Study questions on a minibinder for GrdX protein

The target is GrdX protein from Eubacteriales, and the chain shown may be one domain of it.

Target sequence: MEGKIIMVTNNPALKQSHYPDVEKIYIEEKGIQNVLCYVRDQIHKGHRLLTHPLSGSLKPNENPYKSILISKNCVQVDFAQLEIVENCIESARKFIEGKRLPDYGQKVMNDFMIVDKTIIESGLKK

Starting minibinder, 73 residues: GRRLRIRLEDGILIVRDENGNVVVESDEMRKILESLGLEEGEFEMVIELNPEDPEEIYLMAVQLIIAYFQQNQ

Predicted starting complex, target first:
């Protein structure tokens, strides 16, 4: 099967990247909410989480770049995984509503891109 | 970018720059990992970043460490 994995990402450092057997869905908006919601919708269609939606996060959305791996193949919807992503969406919503992100500047934003890329590439090696 | 060496040992997070200078030192990682239900272990990574502020370096190191233990537990 071609493209056994879908990477859903808002990270510009991954926009032009190519990995074997990985299909990429790029989301233009910064902030993790659109990535999480897209993944939730795919789980409703039978895709499975392959990485935790808030991997690396102590405070959701503090790094506005997020990448998540899901399965290309659809199976019966896994409600335990749906619960995981819904909890992540709610946690992110609460954090965003309670706090404005600092204006980090471009150097810090580039480093956040590197951190997210490092995390998701480690997930590909599992 | 600057090469940073991130190390967690015995609950102590130390980040060194390429000259060996300590740019971050923290004893908070045990508490952080426990709050996430993760078992403490050892971690080391070399990563090239453009550090400006020790607090930002700390944040990024914490993200990398959390992800590592989540993936390996």

Every structure and every binding effect described here is computed, not measured, and would need experiments to confirm it.

The first round puts E48Y + L64T + Q71T into the starting design, one mutation on a strand and two on the second helix. Does the trio help or hurt? It is expected to hurt, and badly, so all three are dropped and the starting design stays the best design so far. Before the change, binder Leu64 packs against the target's Val115 and Thr118, while the Gln71 side chain hydrogen-bonds to Ser122 and to the backbone of Ile119. Glu48 makes only slight contact with Ile114. The variant has no reliable predicted pose, so its new contacts can't be read. Threonine is shorter than leucine or glutamine, which may leave both helix positions short of reach.

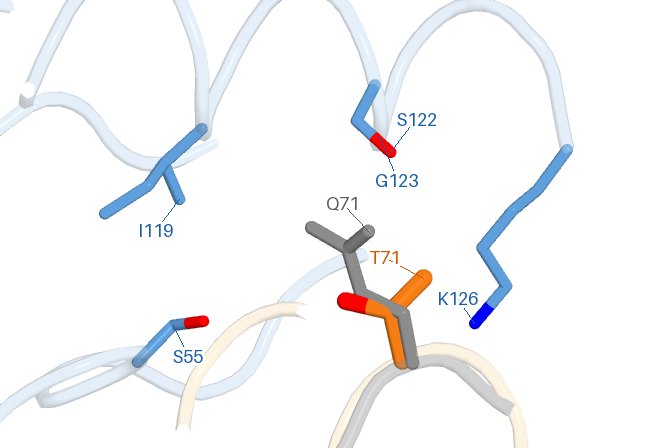
Close-up of Q71T, laid onto the earlier design's pose, near the target's Ile119, Ser122 and Lys126, with the old side chain gray, the new one orange and the target blue. Each close-up shows one of several predicted models, with close polar atoms joined by dashes; the text goes by what most predictions agree on, which may be fewer bonds.

What if the second helix takes E56D + A67L + Q70E instead? Predicted affinity decreases sharply, and the best design so far is unchanged. In that design, Glu56 lies against the target's Val108, Ala67 against Ile119, and the Gln70 side chain hydrogen-bonds to Ser55 and to the backbone of Gly56. Again the model offers no dependable pose for the variant. One possible reason is that glutamate brings a negative charge where neutral glutamine was hydrogen bonding, but the three mutations can't be separated.

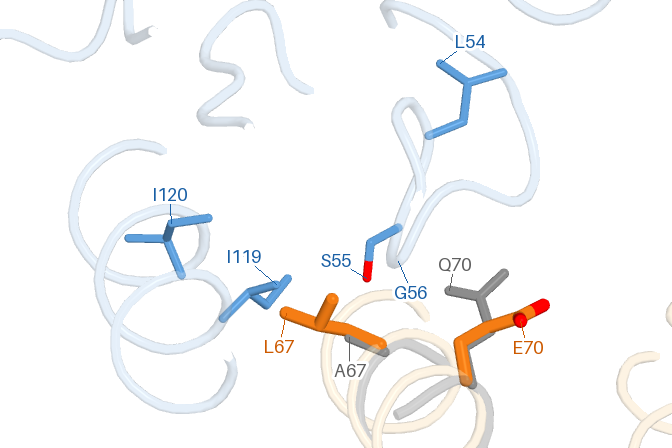
Close-up of Q70E and A67L, laid onto the earlier design's pose, near the target's Ser55, Gly56 and Ile119.

Would P51W + L64M + A67R, pairing a loop mutation with two on the second helix, do better? This set underperforms in silico by a wide margin and is discarded. It does gain contacts: Trp51 packs on the target's Lys107 and Val108 and makes a backbone hydrogen bond to Asp111, and Arg67 forms a salt bridge with Asp116, though it also sits near the like-charged Lys66. Met64 still touches Val115 and swaps Thr118 for Ile119. But the whole pose shifts, and Ile32 loses Leu58, Met45 loses Thr118 and Leu49 loses Ile114. Perhaps the bulkier side chains at 51 and 67 force that shift.

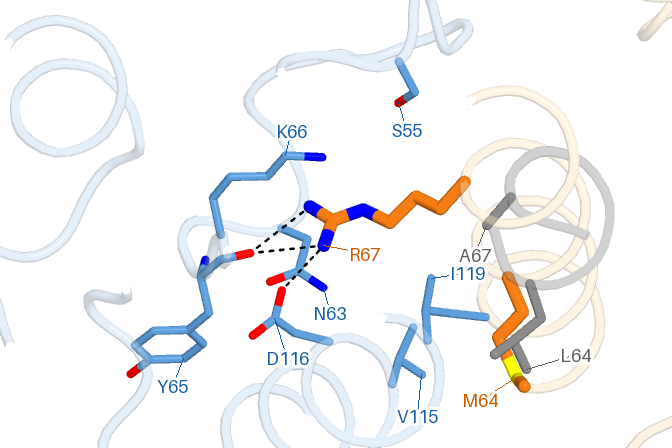
Close-up of A67R and L64M near the target's Val115, Asp116 and Ile119.

Can larger nonpolar side chains fill the interface better, as in L49F + L64F + A67M? The prediction is much weaker binding, and none of the three is kept. Strand residue Leu49 starts out packed on the target's Asp111 and Ile114, Leu64 on Val115 and Thr118, and Ala67 on Ile119. No trustworthy pose comes back for the variant. All three replacements are bulkier, so crowding is a plausible cause, though not one the model shows.

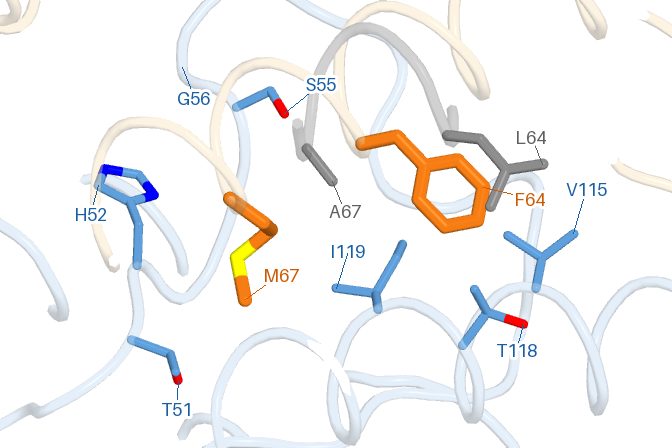
Close-up of L64F and A67M near the target's Val115, Thr118 and Ile119.

Next comes L36I + E48I + Q63Y, spread over the first helix, a strand and the second helix. Which way does it go? It is predicted to weaken binding greatly, so the best design so far stands. Tyr63 gains a hydrogen bond to the target's Glu62 and packs on Phe112, but gives up Gln63's hydrogen bond to Asn63 and its packing on Val115. Ile36 only grazes Leu58, which Leu36 had packed against, and Ile48 touches Ile114 as lightly as Glu48 did. Gln71 also loses its backbone hydrogen bond to Lys126. The new contacts may not repay these losses, and no single mutation can be blamed.

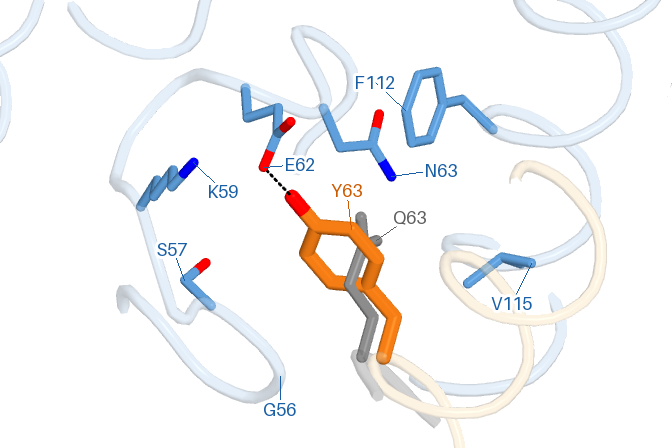
Close-up of Q63Y near the target's Glu62, Asn63, Phe112 and Val115.

How does the interface take L49H + I66Y + A67N, which makes three nonpolar positions more polar? Poorly: predicted affinity falls a long way, and the mutations are not carried forward. Leu49 had packed on the target's Asp111 and Ile114, Ile66 on Gly56 and Leu58, and Ala67 on Ile119. The variant's pose is too uncertain to interpret. Polar groups placed against largely nonpolar neighbors are a reasonable suspect.

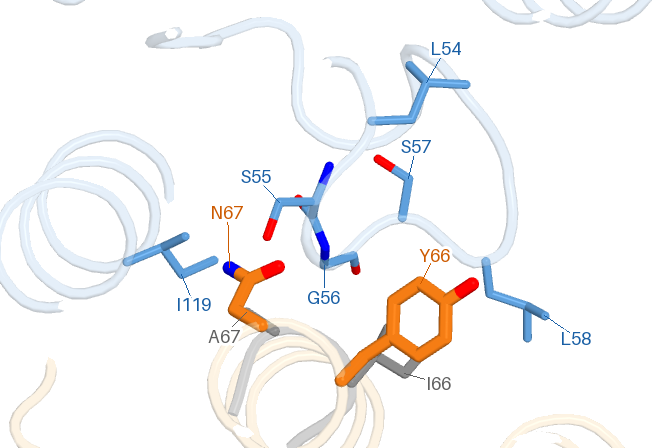
Close-up of I66Y and A67N, laid onto the earlier design's pose, near the target's Gly56, Leu58 and Ile119.

Now a single mutation, I47E, on the strand: what does a negative charge do there? It is expected to hurt severely, and Ile47 is retained. Ile47 packs against the target's Ile114, a fully nonpolar partner. No confident placement is predicted for Glu47, but a charged group next to isoleucine is likely to be unfavorable.

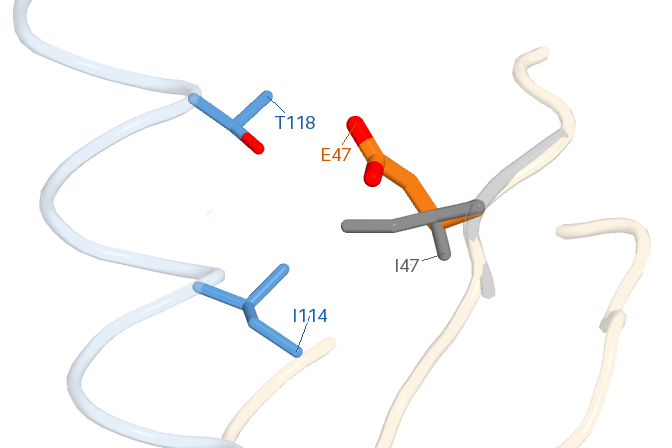
Close-up of I47E, laid onto the earlier design's pose, near the target's Ile114 and Thr118.

If charge is unwelcome at that position, is the gentler I47L acceptable? Not according to the model, which predicts weaker binding, though the drop is clearly smaller than with glutamate. Ile47 stays. Leu47 still packs on the target's Ile114, so the listed contacts don't explain the loss. The two side chains are equally greasy and differ in shape, which may be what matters.

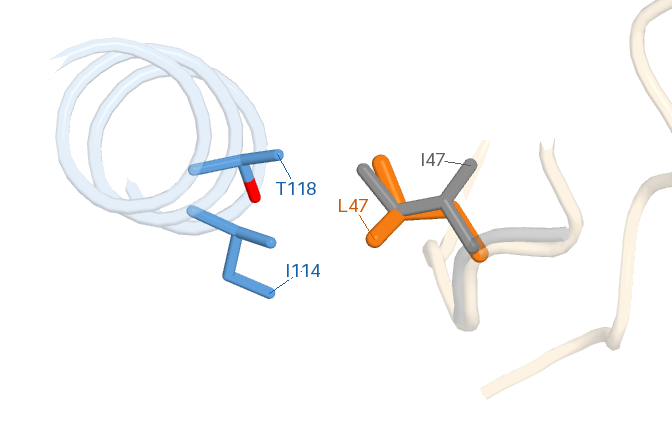
Close-up of I47L near the target's Ile114 and Thr118.

Does I32E + E48L + Q70E fare any better, with one acid on each helix and a leucine on the strand? No, it underperforms in silico by a large margin and is set aside. Ile32 packs on the target's Leu58, and Gln70 hydrogen-bonds to Ser55 and the Gly56 backbone. The new arrangement can't be modelled with confidence. Glutamate at 32 would put a charge beside a greasy leucine, a likely handicap, but the effects are not separated.

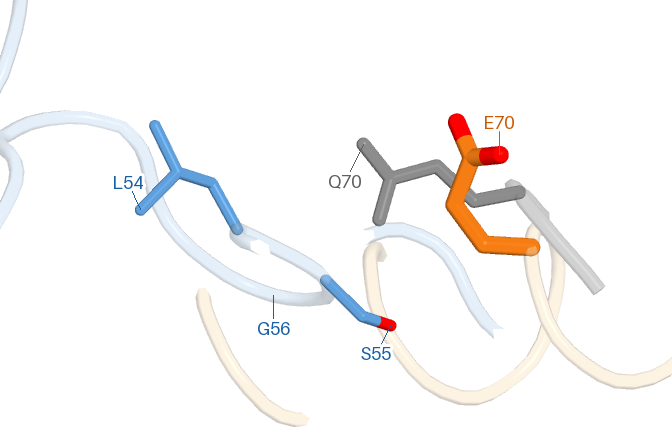
Close-up of Q70E, laid onto the earlier design's pose, near the target's Ser55 and Gly56.

Q71T appeared earlier in company. What does it do alone? By itself it is predicted to weaken binding greatly, so Gln71 remains. Here the pose can be read: Thr71 packs on the target's Lys126, but the hydrogen bonds to Ser122 and to the backbone of Ile119 are gone, as is the backbone hydrogen bond to Lys126. Threonine is probably too short to replace what glutamine does near the end of this helix.

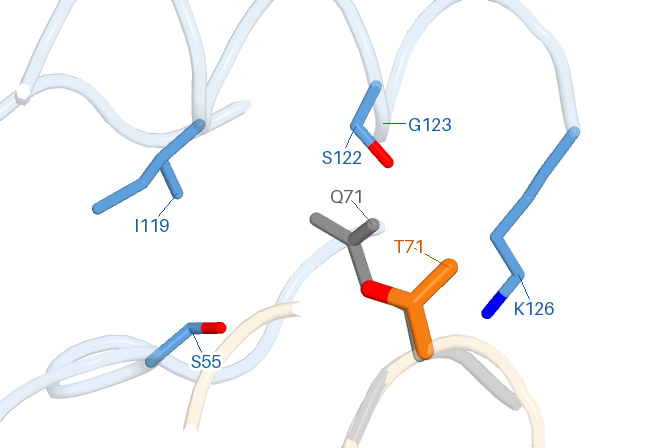
Close-up of Q71T near the target's Ile119, Ser122 and Lys126.

Could a long nonpolar side chain serve there instead, in I32K + E56G + Q71M? Predicted affinity again decreases sharply, and the best design so far holds. The starting contacts are Ile32 on the target's Leu58, Glu56 on Val108, and Gln71 with its hydrogen bonds. The variant lacks a dependable pose. Methionine has length but can't hydrogen-bond as glutamine does, which may contribute, alongside a charge at 32 and the missing side chain at 56.

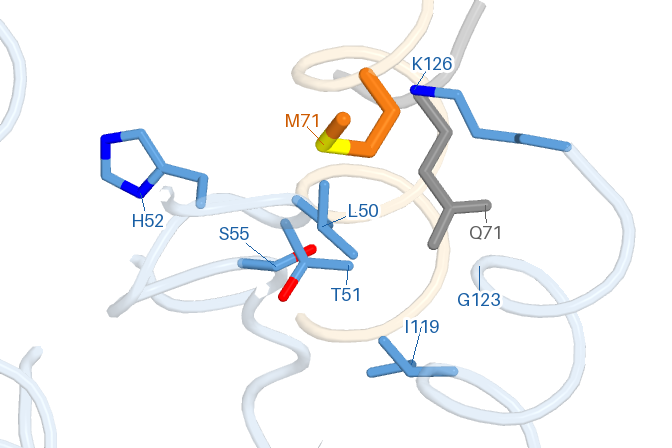
Close-up of Q71M, laid onto the earlier design's pose, near the target's Ile119 and Lys126.

Glu52, in the loop after the strand, forms a salt bridge with the target's Lys107. What follows from E52M? Binding is expected to suffer heavily, and Glu52 is kept. Met52 packs on Asp111 instead, and Gln71 loses its backbone hydrogen bond to Lys126. Trading an attraction between opposite charges for a nonpolar side chain beside an acid is a plausible reason.

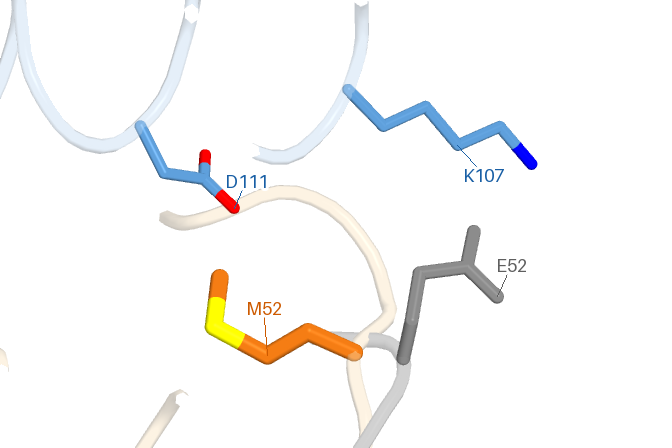
Close-up of E52M near the target's Lys107 and Asp111.

What happens when I47L returns with I66L + Q70A? The combination is predicted to bind far more weakly and is rejected. Leu47 packs on the target's Ile114 and Thr118, and Leu66 keeps Ile66's neighbors, Gly56 and Leu58. The visible loss is at position 70, where alanine barely reaches Ser55 and can't make glutamine's side-chain hydrogen bonds. That may matter most, but I47L alone was already unfavorable.

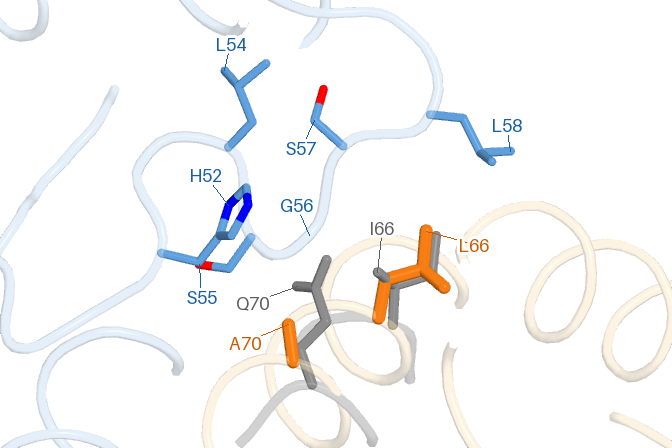
Close-up of I66L and Q70A near the target's Ser55, Gly56 and Leu58.

Met45, on the strand, packs on the target's Thr118. Does M45Q gain or lose? It gains, by a large predicted margin, and becomes the best design so far, so Gln45 is carried forward. Oddly, Gln45 has less contact with Thr118 than methionine had, while Leu59 on the second helix now packs on Tyr104. Contacts alone don't account for so large an effect; a polar side chain may simply suit this spot beside threonine better.

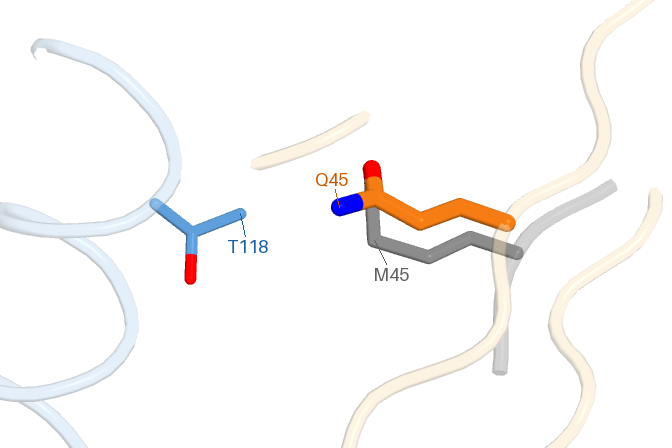
Close-up of M45Q near the target's Thr118.

With Gln45 in place, can an aromatic ring improve the middle of the second helix through M60F? It is expected to hurt considerably, so Met60 stays. Phe60 still packs on the target's Asp111, Phe112 and Val115, but loses Val108. Nearby, Leu59 loses Tyr104 and Gln63 loses Phe112, while Gln70 gains a hydrogen bond to Ser55. The bulkier ring may fit less well among these neighbors.

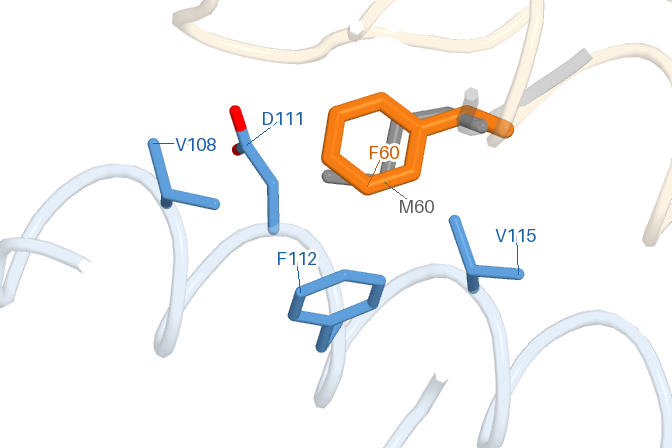
Close-up of M60F near the target's Val108, Asp111, Phe112 and Val115.

What of E40I + P51V + E56Y, two loop mutations and one at the start of the second helix? Together they outperform the previous best in silico, by a plain rather than a large margin, and all three are carried forward. Val51 packs on the target's Lys107, Val108 and Asp111 and adds a backbone hydrogen bond to Asp111, where Pro51 made only slight contact. Tyr56 keeps Val108 and adds Tyr104, perhaps through its aromatic ring. Residue 40 has no steady target contact before or after. The Glu52 salt bridge disappears, as do Leu59's contact with Tyr104 and Gln63's with Phe112. The credit can't be divided.

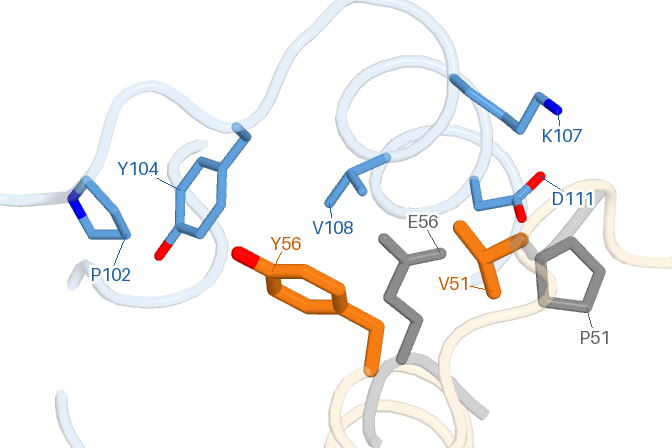
Close-up of P51V and E56Y near the target's Tyr104, Lys107, Val108 and Asp111.

Does L49W + V51L + L59G build on that? It is predicted to weaken binding greatly, and all three are dropped. Trp49 adds the target's Val115 to its contacts, and Leu51 keeps those of Val51. Gly59, however, has no side chain to replace Leu59's packing on Glu62 and Phe112, and Asn50 no longer packs on Lys107 or Asp111. The loss at 59 is a likely contributor, not an isolated one.

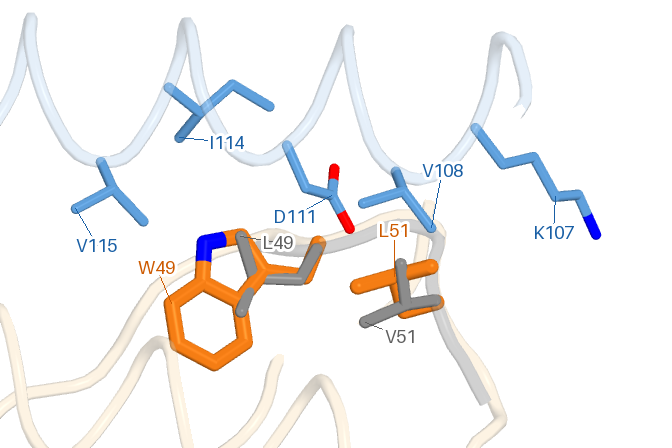
Close-up of V51L and L49W near the target's Lys107, Asp111, Ile114 and Val115.

Is V51F, tested alone, a better use of the loop? Predicted affinity decreases, by a plain margin, so Val51 remains. Phe51 still packs on the target's Lys107 and Val108 and keeps the backbone hydrogen bond, but both it and Asn50 stop packing on Asp111. The larger ring may suit this spot less well than compact valine.

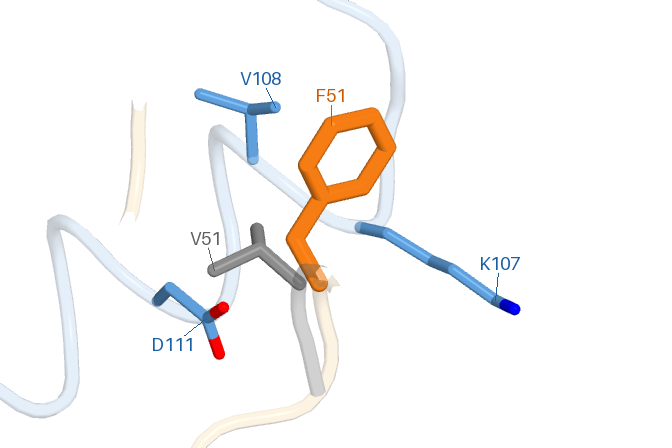
Close-up of V51F near the target's Lys107, Val108 and Asp111.

Which design finishes ahead? The one carrying M45Q + E40I + P51V + E56Y, which is predicted to bind far more strongly than the starting design.

Best design: GRRLRIRLEDGILIVRDENGNVVVESDEMRKILESLGLEIGEFEQVIELNVEDPEYIYLMAVQLIIAYFQQNQ

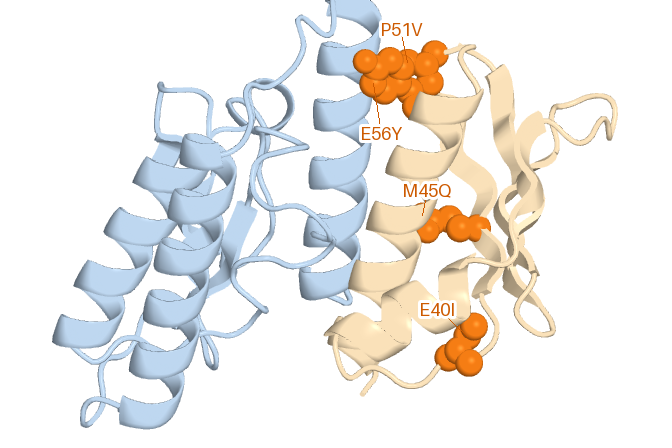
The whole final complex, with the target pale blue, the binder pale orange and the side chains that differ from the start as orange spheres.

What, then, does this target want from a binder? The predictions favor a nonpolar core: Ile32, Leu36 and Ile66 around the target's Leu58, Ile47 and Leu49 on Ile114, and Leu59, Met60 and Leu64 along Phe112, Val115 and Thr118. At 47, isoleucine is favored over both leucine and glutamate, and at 60 methionine over phenylalanine, each tested alone. Replacements at 32, 36, 49, 59, 64, 66 and 67 all came in losing groups, so caution there is sensible but unproven. The far end of the second helix favors side chains that hydrogen-bond: Gln71 clearly over threonine, and Gln70 probably over glutamate or alanine. Near Lys107 and Asp111, compact Val51 is favored over phenylalanine. Glu52 is worth keeping, since E52M alone is unfavorable, although its salt bridge is absent from the final model and the reason is therefore unsure. Glutamine suits position 45, and tyrosine at 56 belongs to a winning group. Above all, avoid charge against the nonpolar core, and don't assume that extra bulk or a new contact means stronger predicted binding.